A nanobody against a DUF3108 domain-containing protein

A phenylalanine sits on one strand of this target, in a site it shares with tyrosines, leucines and several charged residues. The target is a DUF3108 domain-containing protein from Bacteroidota, and the binder is a nanobody. Every structure and outcome here is a computed prediction, and none has been measured.

Target sequence: MKWLIIPLLIFPFMLSAQKEIKLKRRYLAKYEGTVPAYSMGSALEVVDVEETPITVTIGKRFIYTTIGDRKLQGTYKVMFEADKYYLLDATMTGQMVNERILVYKRGKRIARDGMYPQPLADLKKTRRRK

Starting nanobody: QVQLQESGGGLVQPGGSLRLSCSASGSGFKYFNVGWYRQALGKQRELVANITSGGSTSYIDSVKGRFTISRDNAKNMVYLQMNSLKPEDTAVYFCNADLLGLRREGDEANYWGQGTQVTVSS

Modelled complex:
Amino acid sequence: MKWLIIPLLIFPFMLSAQKEIKLKRRYLAKYEGTVPAYSMGSALEVVDVEETPITVTIGKRFIYTTIGDRKLQGTYKVMFEADKYYLLDATMTGQMVNERILVYKRGKRIARDGMYPQPLADLKKTRRRK
Amino acid sequence: QVQLQESGGGLVQPGGSLRLSCSASGSGFKYFNVGWYRQALGKQRELVANITSGGSTSYIDSVKGRFTISRDNAKNMVYLQMNSLKPEDTAVYFCNADLLGLRREGDEANYWGQGTQVTVSS
């Protein structure tokens, strides 16, 4: 009578850290544009927000945003890469909800979807000095 | 690159049902808002139903209670169940995937399928 010995395989299935998608160096830049004007509030009180200058500086790990006089900073991750763009998810200091940013591979431009109710802003890469 | 392919169109009698499917290829499907649009002969394309990346749905008034949009992110699928079909529902139905709610034709992050014909015999 022969017993079948089933070896206990300890699979070191290290969940291979899924390779993080990195934003290529050419897209690490300062971008500028405007946040379009919009209205917010309730039926009792409507607040109009004027068109506001915005800059977004995308670094290797960090992201810096100015909206008018406000300065924000945070980190980002590349959520996925498509043929013609990257999708970024930006965690900004002091915001409970992350921002989404499309980085287009052509046209030196990004689209930023900020914290509700801010409308989507289109920004263009600034010329670097030197 | 995301590519969309519709299926499930066809000829059906008034009062009948069809289920449209939109299959997406490519990565990142769960981040897209997906809508069903229709275009009848000689008319402009109109939104029929939308489902956000978060699962929230909306419909135009003429299809509320008759059409149901749903998604399966694991299979990269969006469905439109169409019940109580009327001759007025006759159209080519298009699936649209839209990132960030841009809804801008020609945008690199806005994708359209080729369409599927739905014909409700009068």

Numbering runs sequentially along each chain, with no antibody scheme. At the start, the binder's CDR1 lies against target M79, F80 and L87, while its CDR3 stretches from target Y85 across L102 and Y104 to D122. Each step mutates the reference, meaning the best design so far.

1. What are S27->N, Y31->F, L100->G and Y111->F together likely to do to binding? Likely diminish it greatly, and no reliable pose emerges. Glycine removes the side chain that rests on target R100, L102, D113 and L120, and F111 lacks the hydroxyl for a hydrogen bond to target Y85. The two CDR1 mutations change residues beside target F80. No single mutation can be blamed.

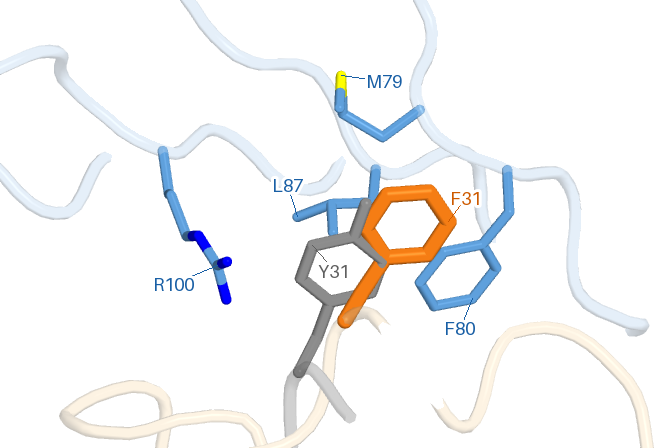
Y31->F near target M79, F80, L87 and R100, with the old side chain gray, the new one orange and target residues blue. Throughout, dashed lines are the polar contacts of just the one model drawn; the text counts only contacts that most of the models share.

2. Is the E108->Q variant predicted to outperform the reference at binding? No, it underperforms badly and cannot be placed with confidence. Binder E108, in CDR3, lies against target K84 and Y104 and forms a salt bridge with target R109. Glutamine has a similar shape but no charge. Losing the bridge may contribute, but that hardly explains so large a drop or shows that an acid is required.

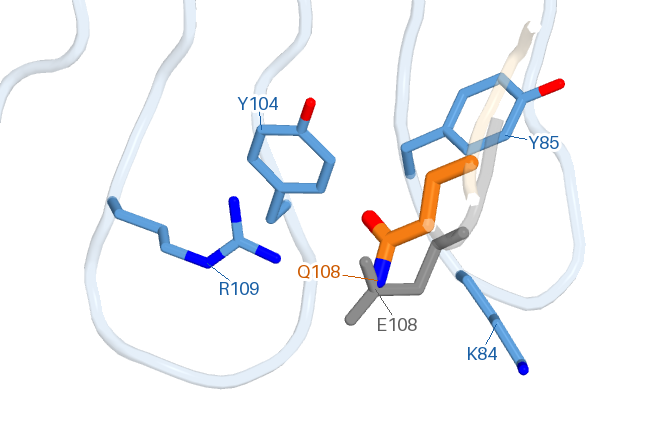
E108->Q near target K84, Y85, Y104 and R109.

3. Suppose someone swaps in L102->T. Is that a predicted upgrade for binding? No, more of a wash, so the reference stands. The binder's leucine in CDR3 leans on target L120, which the smaller, more polar threonine only grazes. That contact appears to contribute little.

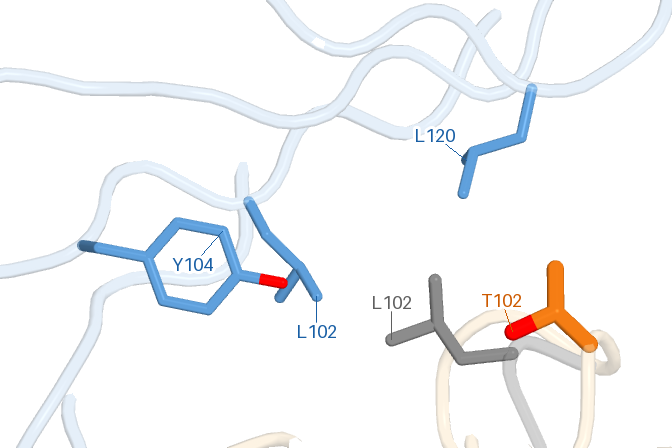
Binder L102->T near target L102, Y104 and L120.

4. Is D107->N predicted to be an improvement on the reference? No, a step backward. Binder D107 rests against target Y104 and hydrogen-bonds to it, whereas asparagine only brushes target L102 and Y104. The pose shifts: binder S53 and the backbones of binder Y31 and L99 gain hydrogen bonds to target R100, while binder L102 leaves target L120. The gains apparently do not make up for the losses, perhaps because a carboxylate is the better partner for a tyrosine hydroxyl.

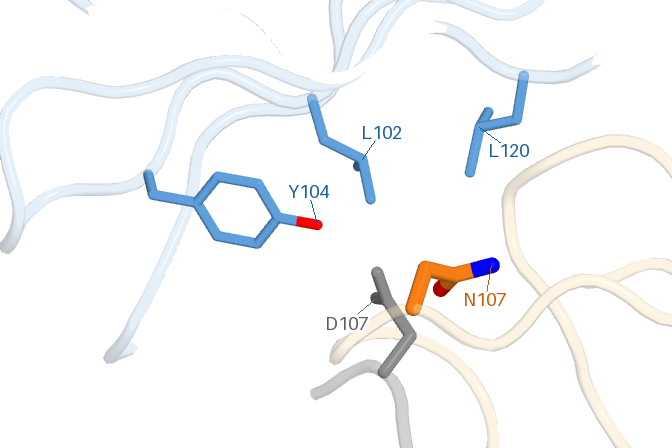
D107->N near target L102, Y104 and L120, with the old binder laid onto the new pose.

5. L100->E: keep or toss, binding-wise? Toss; predicted binding worsens sharply, leaving no dependable pose. Binder L100 sits among target R100, L102, D113 and L120. Glutamate would put a charge against the leucines and near an aspartate, which probably outweighs any attraction to the arginine.

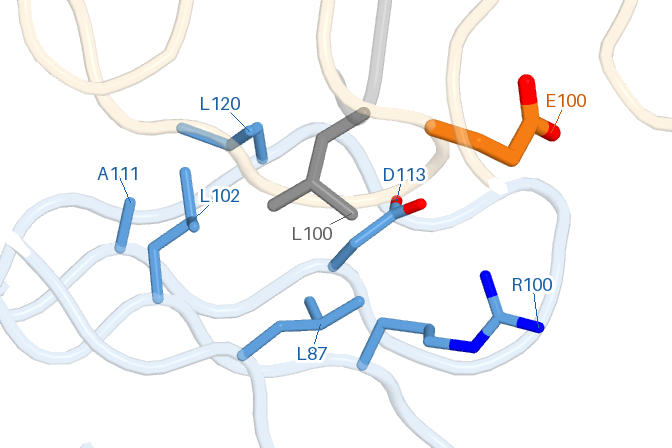
L100->E near target R100, L102, D113 and L120, with the variant laid onto the earlier pose.

6. For predicted binding, is Y31->D an upgrade or a downgrade? A large downgrade, with the binder's placement left uncertain. The ring of binder Y31 covers target M79, F80 and L87, all hydrophobic. A short, charged aspartate seems poorly suited to that patch and would be costly to bury there.

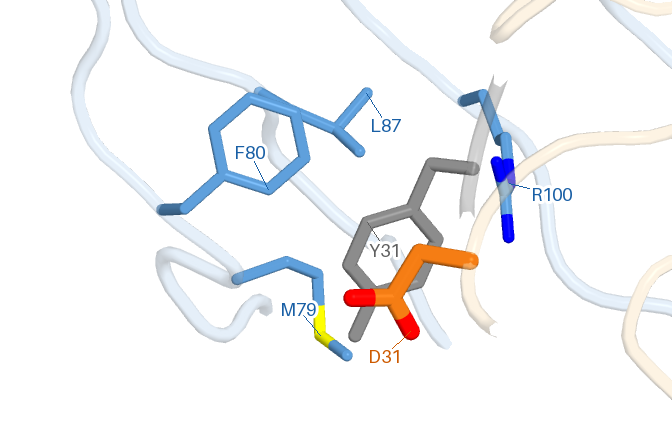
Y31->D near target M79, F80, L87 and R100.

7. What is F32->L likely to do to binding? Likely diminish it severely, and no convincing complex forms. Binder F32, in CDR1, lies against target F80. Leucine is also hydrophobic, so the flat ring itself may matter, either for meeting the target or for supporting the binder's loops.

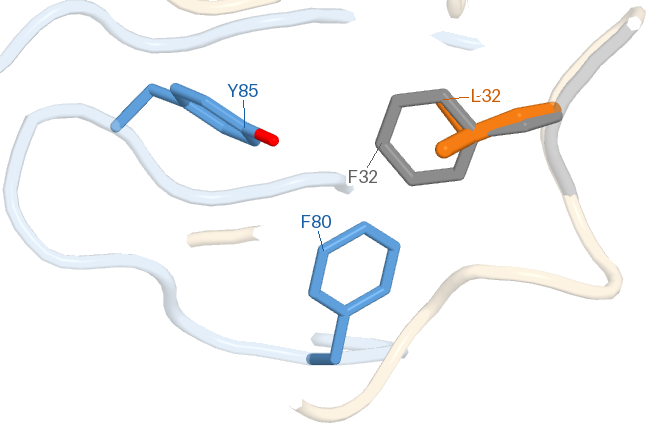
F32->L near target F80 and Y85, with the variant laid onto the earlier pose.

8. Is the S27->G variant expected to outperform the reference at binding? Yes, it outperforms and becomes the new reference. The CDR1 serine skims target F80 and E81, and glycine skims only F80. No new contact accounts for the gain. Glycine may let the loop take a shape that a side chain hinders.

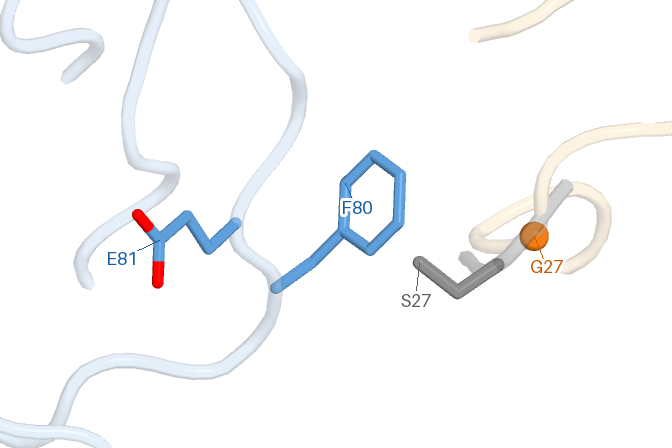
S27->G near target F80 and E81.

9. Suppose someone swaps in D98->S and L99->M. Is that a predicted upgrade for binding? Yes, an upgrade, and both are carried forward. In the reference, binder L99 touches target Y85 and L102. The longer, more flexible methionine also reaches target F80 and L87, and its backbone hydrogen-bonds to target R100. Binder position 98 makes no lasting target contact in either form. Fuller hydrophobic packing is a plausible cause, though the two CDR3 mutations are not tested separately.

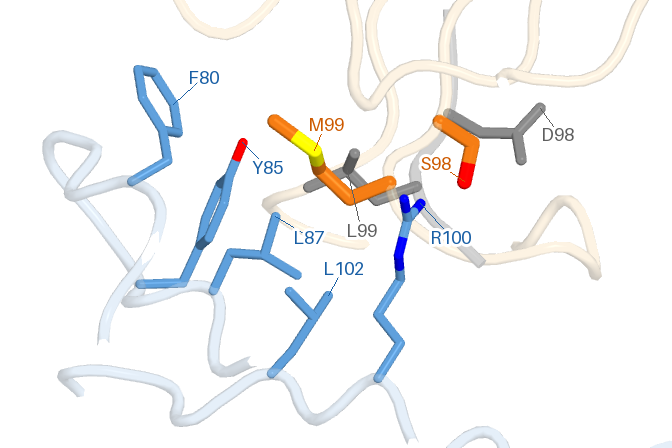
L99->M and D98->S, with target F80, Y85, L87, R100 and L102.

10. Is the variant with G28->D, Y31->V, M99->E and R104->P predicted to be an improvement? No, a long step backward, without a trustworthy pose. Valine removes the ring over target M79, F80 and L87, and glutamate brings charge to the methionine's hydrophobic patch. Proline cannot keep binder R104's salt bridge to target D122, and aspartate adds charge near target F80. Any of these could hurt.

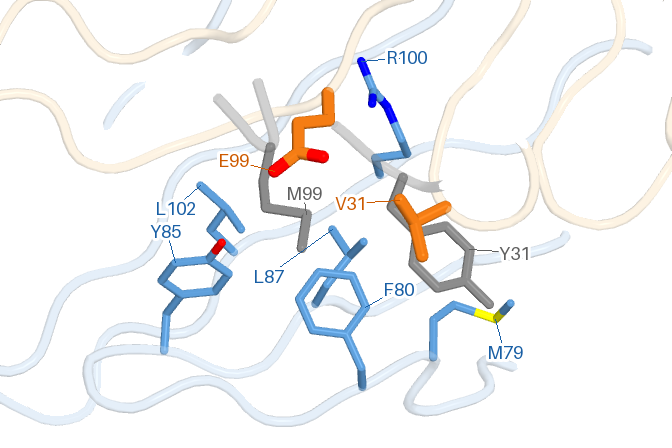
Y31->V and M99->E near target M79, F80, Y85, L87, R100 and L102.

11. E108->L: keep or toss, binding-wise? Toss; predicted binding worsens. Leucine still lies against target K84 and Y104 but gives up the salt bridge to target R109. Binder R104 gains contact with target L120, and binder A109 with target L102, while binder M99 loses target L102 and D107 no longer rests on target Y104. Leucine fares less badly than glutamine did, so charge alone seems not to govern this position.

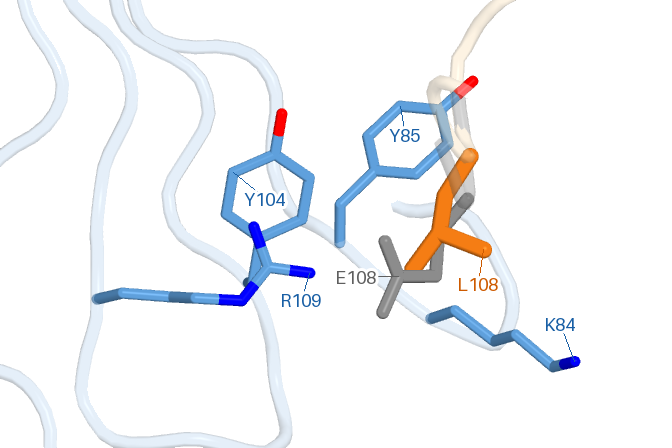
E108->L near target K84, Y85, Y104 and R109.

12. For predicted binding, are V34->F, S53->Y, G101->A and E108->P together an upgrade or a downgrade? A large upgrade, and all four enter the reference. In CDR2, tyrosine lies against target R100, which serine only grazed; aromatic rings pair well with arginine. Binder A101 keeps the backbone hydrogen bond to target D113, and binder position 34 remains without steady target contact. Proline keeps the contacts with target K84 and Y104 and may stiffen CDR3 enough to offset the lost salt bridge. Binder R104 gains contact with target L120 but also nears the like-charged target R109. The credit belongs to the set.

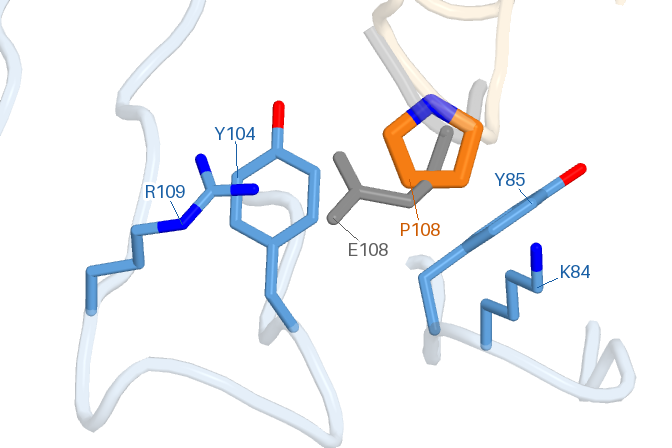
E108->P near target K84, Y85, Y104 and R109.

13. What are L100->Q, R104->Q, A109->T and Y111->H likely to do to binding? Likely diminish it. Binder R104 had a salt bridge to target D122, a hydrogen bond to target Y104 and contact with target L120, and glutamine keeps none of them. Binder Q100 gains a hydrogen bond to target Y104 but leaves target D113, as does the backbone of binder A101. Binder H111 still hydrogen-bonds to target Y85, and T109 adds contact with target L102. The losses around the target's aspartates are the likeliest cause, though nothing isolates them.

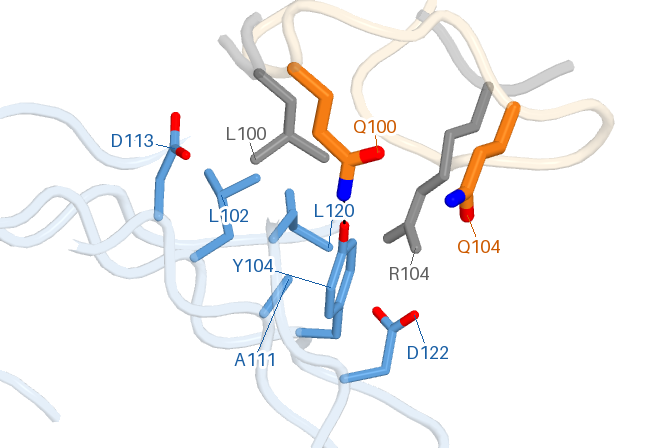
L100->Q and R104->Q near target L102, Y104, D113, L120 and D122.

14. Is the G27->A variant predicted to outperform the reference at binding? No, it underperforms. Alanine presses on target F80 where glycine only skimmed it, and binder Y31 gains a hydrogen bond to the backbone of target M79, but binder M99 loses target L87. As with serine, even a small side chain here may disturb how the loops settle.

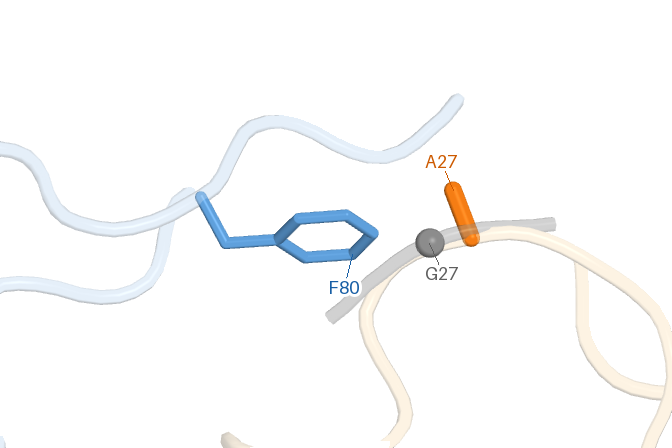
G27->A beside target F80.

15. Suppose someone swaps in G26->P, F32->A, A109->R and Y111->L. Is that a predicted upgrade for binding? No, a steep downgrade with no credible pose. Binder A109 sits against target Y85, where arginine may be too bulky, and leucine cannot replace binder Y111's hydrogen bond to that tyrosine. Binder F32 by now only grazes target Y85, but losing its ring, or adding a proline near target F80, could reshape CDR1. These effects cannot be separated.

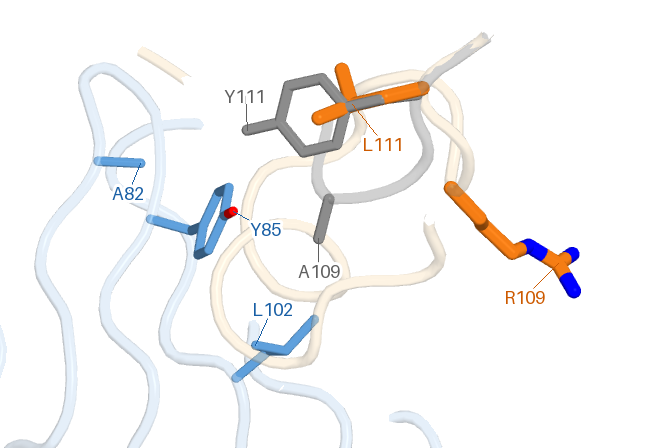
A109->R and Y111->L near target A82, Y85 and L102, with the variant laid onto the earlier pose.

16. Is the variant with Y31->F, Y53->A, L100->V and A109->T predicted to be an improvement? No, a big step backward. Binder F31 keeps the tyrosine's contacts, and T109 adds target L102 and Y104. However, binder A53 no longer reaches target R100, and V100 keeps target L120 while losing L102 and D113. Shortening those two side chains is the more plausible cause.

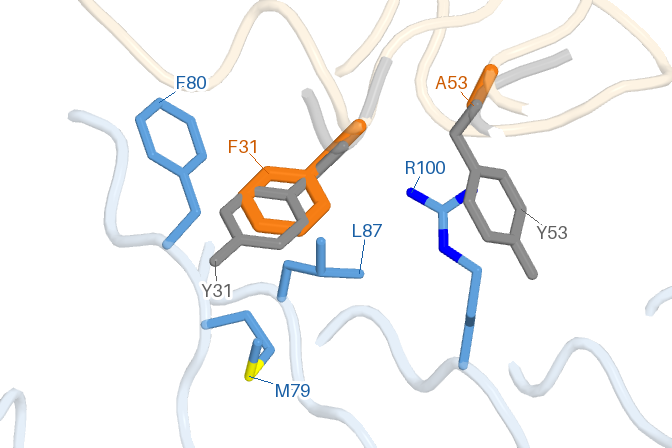
Y31->F and Y53->A near target M79, F80, L87 and R100.

17. R104->K with P108->E: keep or toss, binding-wise? Toss; predicted binding worsens greatly and the pose becomes unreliable. Lysine keeps the charge but may not span target Y104, L120 and D122 as arginine's broad, forked tip does. Glutamate, tolerated in earlier designs, removes whatever stiffness proline gives the loop. Either mutation, or both, could be responsible.

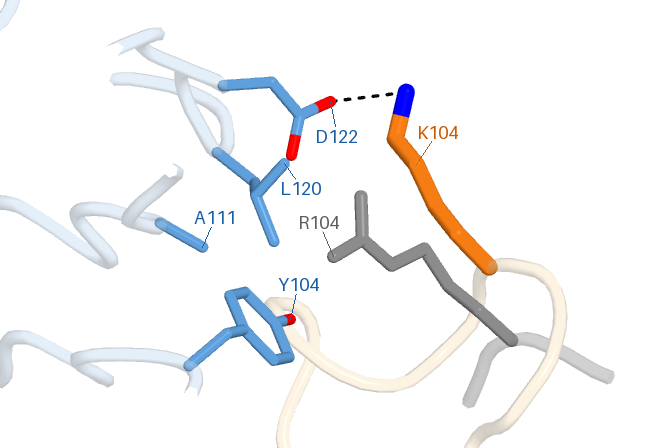
R104->K near target Y104, A111, L120 and D122.

18. For predicted binding, is G27->T with P108->W an upgrade or a downgrade? A large downgrade, with no well-defined complex. Threonine puts a branched side chain beside target F80, where serine and alanine both trail glycine. Tryptophan is far bulkier than the proline lying against target K84 and Y104. Crowding or altered loop shape at either position is plausible.

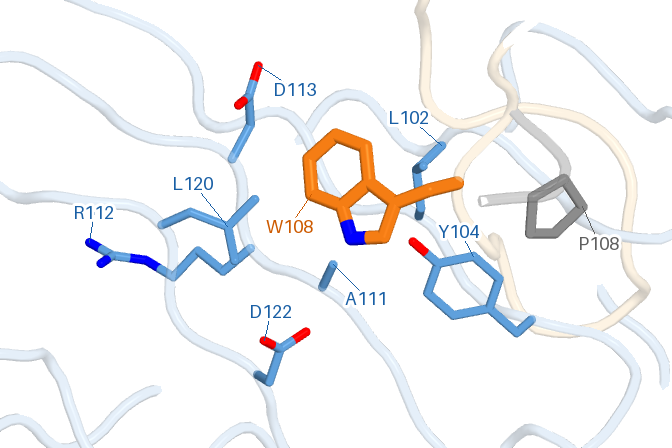
P108->W with target L102, Y104, D113, L120 and D122, the variant laid onto the earlier pose.

The best design is the one from step 12, which has a confidently modelled interface and is predicted to bind far better than the start. It carries S27->G, V34->F, S53->Y, D98->S, L99->M, G101->A and E108->P.

Final nanobody: QVQLQESGGGLVQPGGSLRLSCSASGGGFKYFNFGWYRQALGKQRELVANITYGGSTSYIDSVKGRFTISRDNAKNMVYLQMNSLKPEDTAVYFCNASMLALRREGDPANYWGQGTQVTVSS

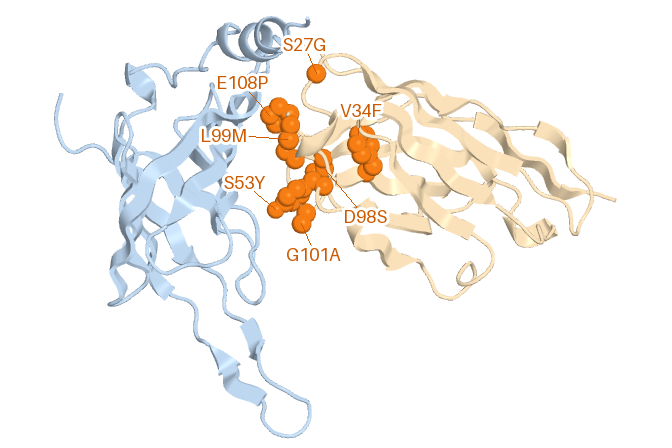
The whole final complex, with the target pale blue, the binder pale orange and side chains that differ from the start as orange spheres.

The predictions favor hydrophobic cover for the target's strands: an aromatic ring at binder 31 over target M79, F80 and L87, methionine at binder 99 reaching target F80, Y85, L87 and L102, and leucine at binder 100 against target L102 and L120. Around this core they favor aspartate at binder 107 for target Y104, arginine at binder 104 for target D122, a hydrogen-bonding ring at binder 111 for target Y85, and tyrosine at binder 53 against target R100. Of these four, only the aspartate is tested alone.

Loop shape also appears to count, with glycine favored at binder 27, phenylalanine at 32 and, as part of a set, proline at 108. Binder 102 tolerates threonine. The predictions argue against acids on the hydrophobic patch, shorter side chains at binder 100 and added bulk at binder 27, and they show that an extra contact need not mean a better design.